Designing a minibinder against a Bacterial toxin 50 domain-containing protein

Our target is a Bacterial toxin 50 domain-containing protein, with this sequence: MTAQAGRFGNAIARVTPGTAQRAQVIQQRTQQANLATHPEGWNRLNAAKQAVHSPGTNREGASILNESASKLFERHAGLGQTVAGTRGAPGFRERITEPGRVIGQVVDRAGNAQATDSAIVHYSRTGYHIVPSNPSGNPMFFPVP

We start from this minibinder: MKKYEYGFYEKDGKYYLWIKDDDGNEAIIEYTKEQAKQAYDMMVYMGGYAEEVLEDYLDDKEQ

The two are predicted to dock like this:
Amino acid sequence: MTAQAGRFGNAIARVTPGTAQRAQVIQQRTQQANLATHPEGWNRLNAAKQAVHSPGTNREGASILNESASKLFERHAGLGQTVAGTRGAPGFRERITEPGRVIGQVVDRAGNAQATDSAIVHYSRTGYHIVPSNPSGNPMFFPVP
Amino acid sequence: MKKYEYGFYEKDGKYYLWIKDDDGNEAIIEYTKEQAKQAYDMMVYMGGYAEEVLEDYLDDKEQ
């Protein structure tokens, strides 16, 4: 097994400023390009729909987002995993994840709450809203008939 | 109280979520297999998911 000190030294070299900076620029450019393909209205927060999933204003039994929706959108929208439809077309949804950080509580049909690092961005002409979803460390699977 | 009907089905290797309300509004959303896994989980674990999908779809139909 290689020494941990050597790996930390190599890790520093792996995260050289130029390489990390280039990767971040490419990601930001990709995000901006994807968001620019969105129809009119999609990139604005729908505060009324978001309130259903927000502390203090939530509907009974709803999943609760505990982070700012607009900040999550700013960080992740356009970079998520497509989970419904096609980007830019009606019905498009994307899953976003903040590994290692709880961003909300997903509530199942029986009312059981589970902490999650993941959410789905819903889009429509009246704006976006973000709904907690199953956590990345607890994958679910499509049941086989 | 408004009622919703919905179903999740597979046809020709593609997966679909069908949603209808009692006003006759209807949406059909096509998924790949991987997308269907996540949509099914959301339908199982989030009350009201199908309703929100239809509401978003209807918003997109208005000008």

Every structure and outcome here comes from a prediction, not from a measurement of binding.

We begin with Y40F, in the binder's first helix, and the predicted grip on the target neither tightens nor loosens. The tyrosine rests against target F142 and P143. Phenylalanine keeps the ring and drops the hydroxyl, but this variant cannot be placed reliably, so its contacts are unknown. We keep Y40.

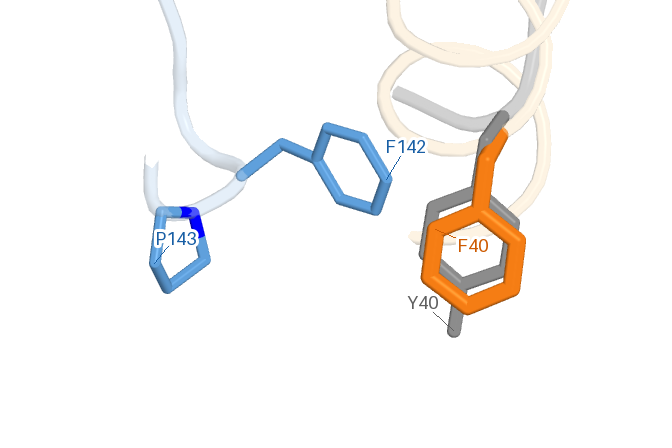
Here is Y40F near target F142 and P143, with the old side chain gray, the new one orange and the target's residues blue. Dashes in these pictures mark polar contacts in a single prediction; the text follows the consensus of the predictions, so the two can differ.

Following M46S, in the loop between the binder's helices, the target is expected to be bound about as well as by the running best. Methionine's nonpolar contact with target V131 gives way to a hydrogen bond from serine to target S63, perhaps an even trade. M46 stays.

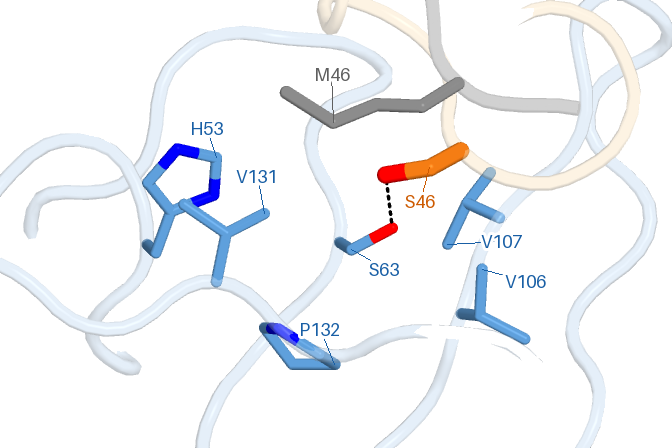
M46S is shown with target S63, V106, V107 and V131.

Variant E52D, in the second helix, brings a predicted affinity gain. Aspartate keeps glutamate's hydrogen bonds to target H53 and H129, and now lies against H129 as well as H53. The shorter acid seems to fit these histidines more snugly, although contacts also change elsewhere. This becomes the running best.

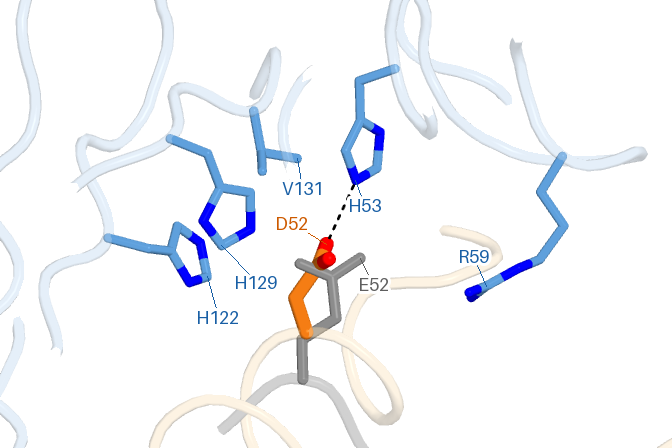
E52D appears among target H53, H122, H129 and V131.

With D41F/D52P, one mutation in each helix, the modelled grip loosens sharply. Binder D41 only grazes the target, whereas D52 bonds to the histidines. The variant has no dependable placement. Proline removes the acid and may distort the helix, but we cannot separate its effect from the phenylalanine's. We take neither.

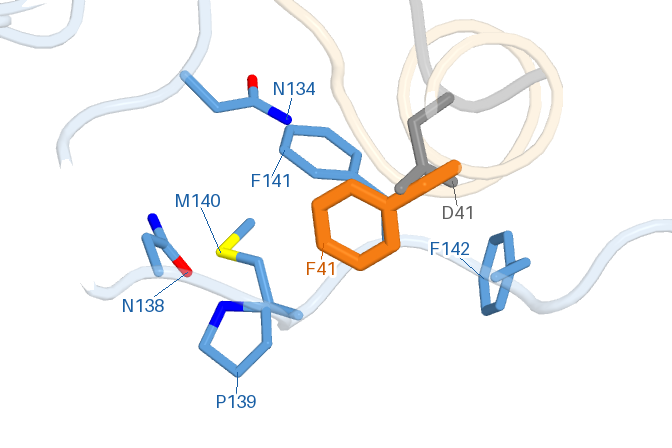
D41F is laid onto the earlier design's pose, near target N134, M140 and F142.

Following D60V, late in the second helix, the target is predicted to be bound far worse than by the running best. The aspartate touches target P90 and S124 and hydrogen bonds to the backbone of target R125. Valine's side chain cannot make that bond, a plausible cause, though its placement is uncertain. D60 stays.

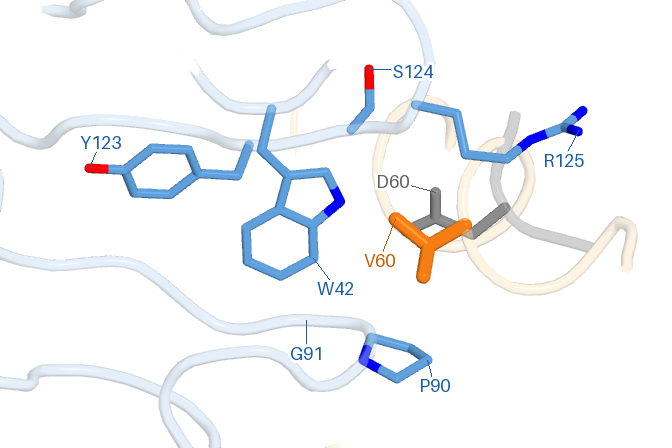
D60V is drawn beside target P90, S124 and R125.

Variant D41Y/V53I, again spanning both helices, gives a gain in computed affinity. Both old side chains only brush the target. Now the tyrosine lies against target M140, F142 and P143, and the isoleucine reaches target R93. Larger side chains probably fill spare room, though either could be responsible. We carry both forward.

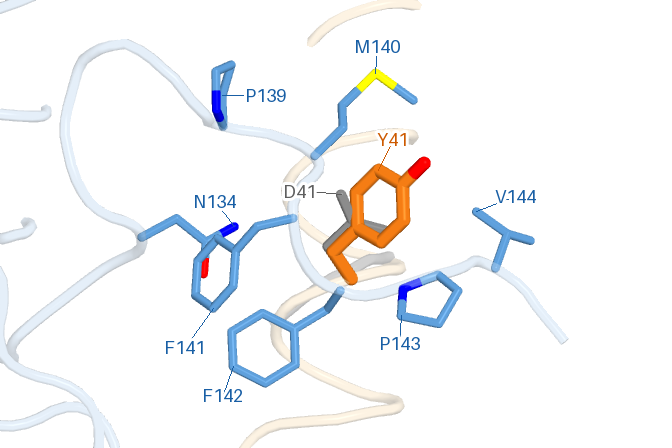
D41Y is shown with target M140, F142 and P143.

The predicted grip of the L58E variant, changed in the second helix, loosens greatly. The leucine has no consistent contact with the target, and the variant gives no trustworthy complex, so contacts do not explain this. Perhaps leucine supports the binder's own fold. We retain it.

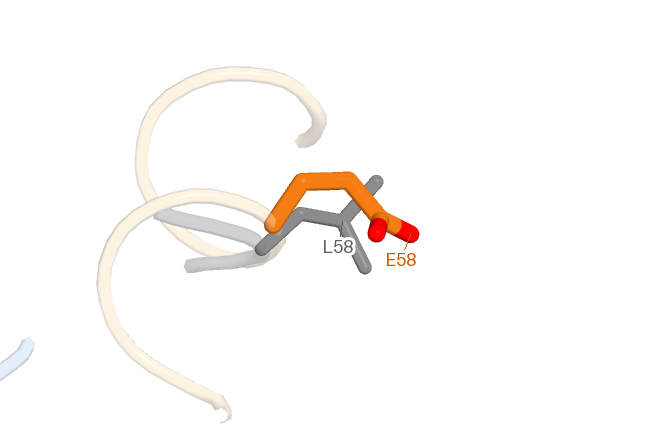
L58E is shown with no target residue near enough to draw.

Following Q38E, in the first helix, we expect the target to be bound about as well as by the running best. Glutamine and glutamate are similar in shape and both lean on target V83, so the charge appears to matter little here. We stay with Q38.

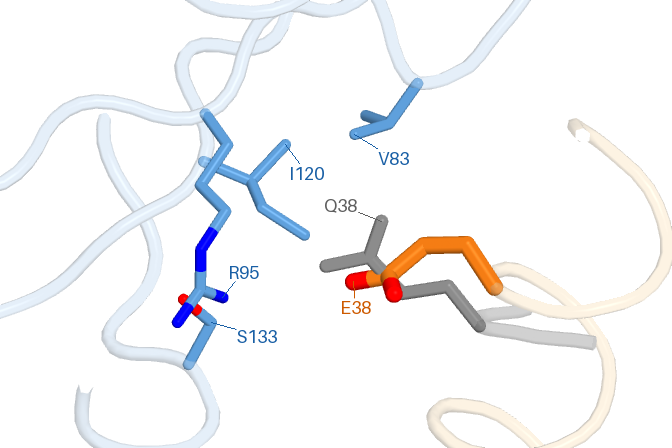
Q38E appears with target V83, R95, I120 and S133.

Variant M42D/G48E, in the first helix and the loop after it, yields a predicted affinity gain. Binder position 42 exchanges contact with target S133 for a salt bridge to target R95. Position 48, previously without a steady partner, forms a salt bridge to target R93 and a backbone hydrogen bond to target R109. Acids plausibly suit this arginine-rich surface, but the binder also shifts, and neither mutation is tested alone. Both join the running best.

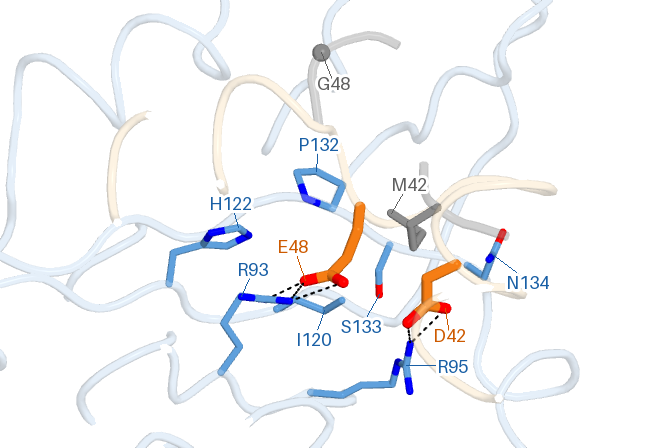
M42D/G48E is drawn with target R93, R95 and S133.

With D52Q, back in the second helix, the computed grip loosens markedly. Glutamine keeps a hydrogen bond to target H53 but loses the close packing there and the bond to target H129. Together with E52D, this suggests that the site prefers a side chain both short and acidic. D52 stays.

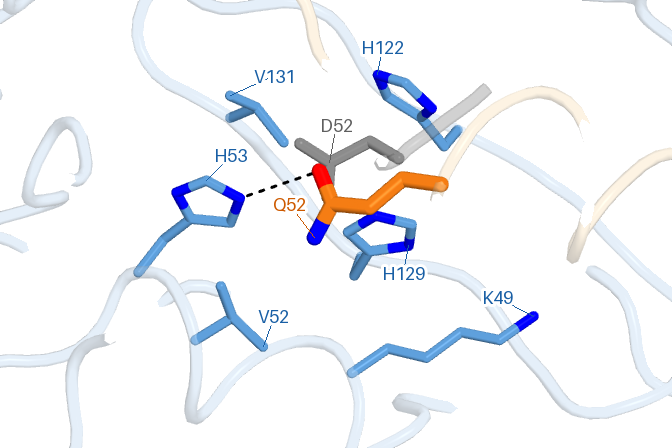
D52Q is shown among target K49, H53 and H129.

Following I53W/D59Y, both in the second helix, modelled binding is far worse than for the running best. Binder I53 rests on target R93, while binder D59 makes a salt bridge to target K49 and hydrogen bonds to target S124 and T126. We get no reliable arrangement for the variant. Crowding by the rings or loss of the acid could be responsible, and we drop both mutations.

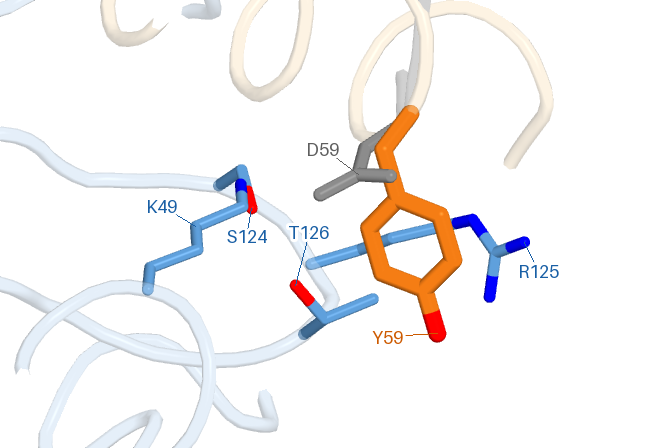
D59Y is laid onto the earlier design's pose, beside target K49, S124, R125 and T126.

Variant G47F, in the loop between the helices, shows a large loss of predicted affinity. Glycine skims target V106, and phenylalanine merely skims target V107, while binder Q38 and D59 lose some packing. The loop may need glycine's small size or backbone freedom, so we keep it.

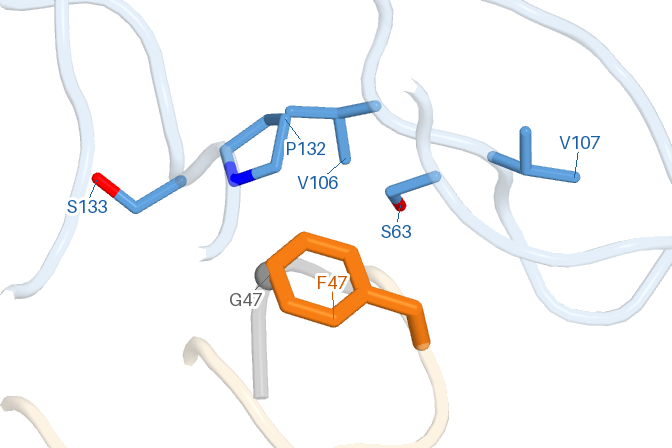
G47F is shown near target V106 and V107, with the old binder laid onto the new pose.

The modelled grip of the T44 variant, made by V44T in the first helix, tightens. Valine and threonine both make only glancing contact with target R109, so the local contacts offer no explanation. The effect may be indirect, since new hydrogen bonds link binder Q38 to the backbone of target M140, binder D42 to target N134, and binder Y49 to target S63. We adopt T44.

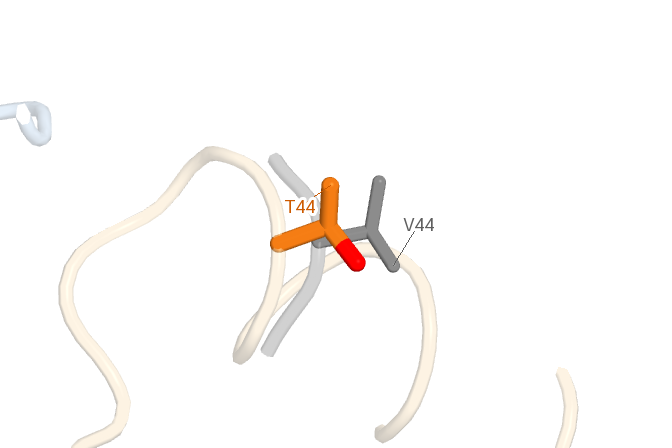
V44T appears without target residues, as none is close enough.

Following E51F, in the second helix, the target is predicted to be bound better than by the running best. A salt bridge to target R59 disappears, and the ring hardly reaches that arginine. But the binder repositions, bringing its Y4 against target R109, its Q35 against target A84 and its M46 against target I120. That new seating may outweigh the lost bridge. F51 is carried forward.

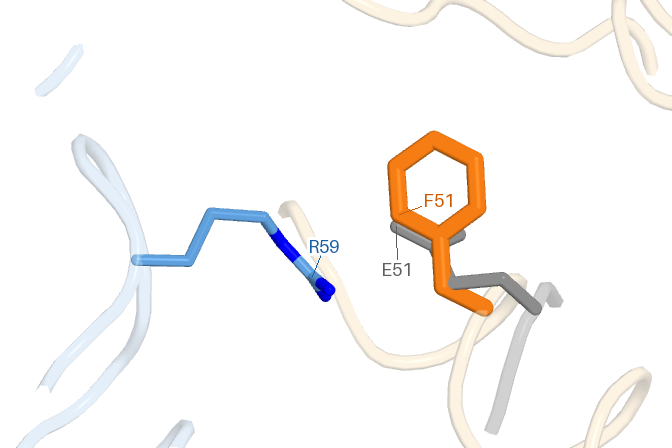
E51F is drawn with target R59.

Variant Y31E/Y49A, in the third strand and second helix, gives a computed affinity loss. Both tyrosines hydrogen bond to target R93. Binder Y31 also touches target A84, and binder Y49 lies across target R93, I120 and H122. The glutamate forms a salt bridge to R93, but the alanine has no lasting contact, and binder D42 loses its bridge to target R95. Lost aromatic packing is a likely cause, though we cannot apportion it. Both tyrosines stay.

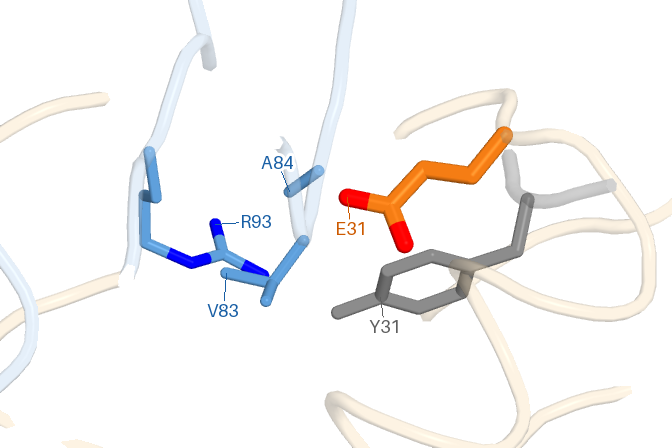
Y31E is shown beside target V83, A84 and R93.

With E48Y, in the loop, the predicted grip loosens. In the running best, this glutamate now pairs with target R59 and rests on target G61 and A62. Tyrosine instead hydrogen bonds to target R93 and H122 and lies against target I120, H122 and V131, while binder M46 loses its contact with I120. The ring may be competing for a surface its neighbours already cover. We keep E48.

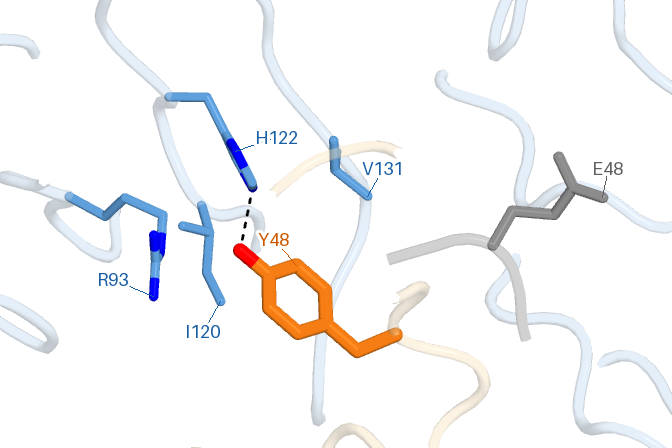
E48Y appears with target R93, I120, H122 and V131, with the old binder laid onto the new pose.

Following Q35S/Y41W, both in the first helix, the target is expected to be bound far worse than by the running best. Serine keeps glutamine's contact with target A84 but not V83. Binder Y41 by now sits against target N134, whereas tryptophan meets target F142. Binder D42 also loses its bonds to target R95 and N134, which may contribute, though we cannot blame either mutation alone. We take neither.

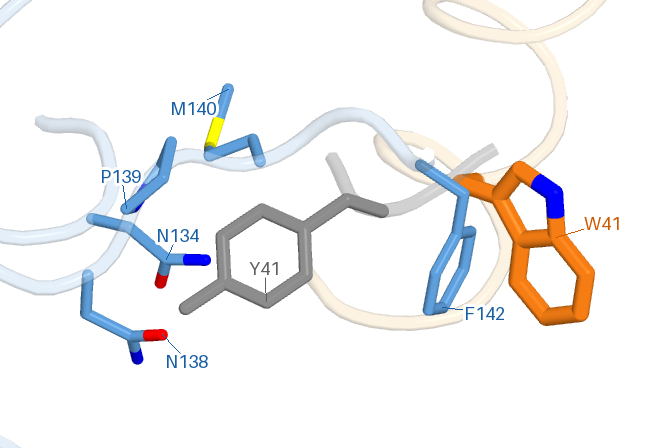
Y41W is drawn with target N134, M140 and F142.

The overall best design therefore carries D41Y/M42D/V44T/G48E/E51F/E52D/V53I. Its predicted binding is far better than the starting design's, and its interface is modelled with confidence.

Here is its sequence: MKKYEYGFYEKDGKYYLWIKDDDGNEAIIEYTKEQAKQAYYDMTYMGEYAFDILEDYLDDKEQ

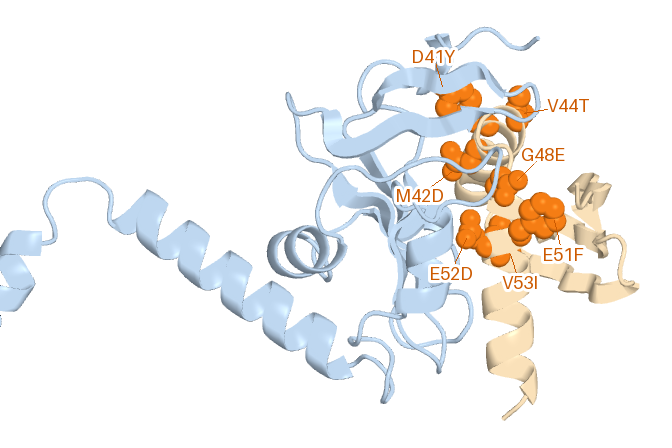
The whole final complex shows the target in pale blue and the binder in pale orange, with side chains that differ from the start as orange spheres.

So what does this target want? The predictions favor acids along the binder's second helix. That means a short one at 52 for target H53 and H129, and D60 for the backbone of target R125. Binder D56 and D59 both pair with target K49, although neither is tested alone. Acids at binder positions 42 and 48 also appear welcome, meeting target R95 and R59 in the final model.

Around these charges, the predictions favor a design with tyrosines at binder positions 31 and 49 and isoleucine at 53, gathered around target R93. Binder Q35 covers target V83 and A84, and binder Y41 meets target N134. The evidence for all of these comes from paired mutations. Binder T44 and F51 each improve predicted binding individually, apparently indirectly.

The predictions argue against removing the acids at binder positions 52 and 60, putting aromatic rings at 47 or 48, and swapping L58 for an acid. As binder G47 and L58 suggest, a residue that makes little contact with the target is not necessarily free to change.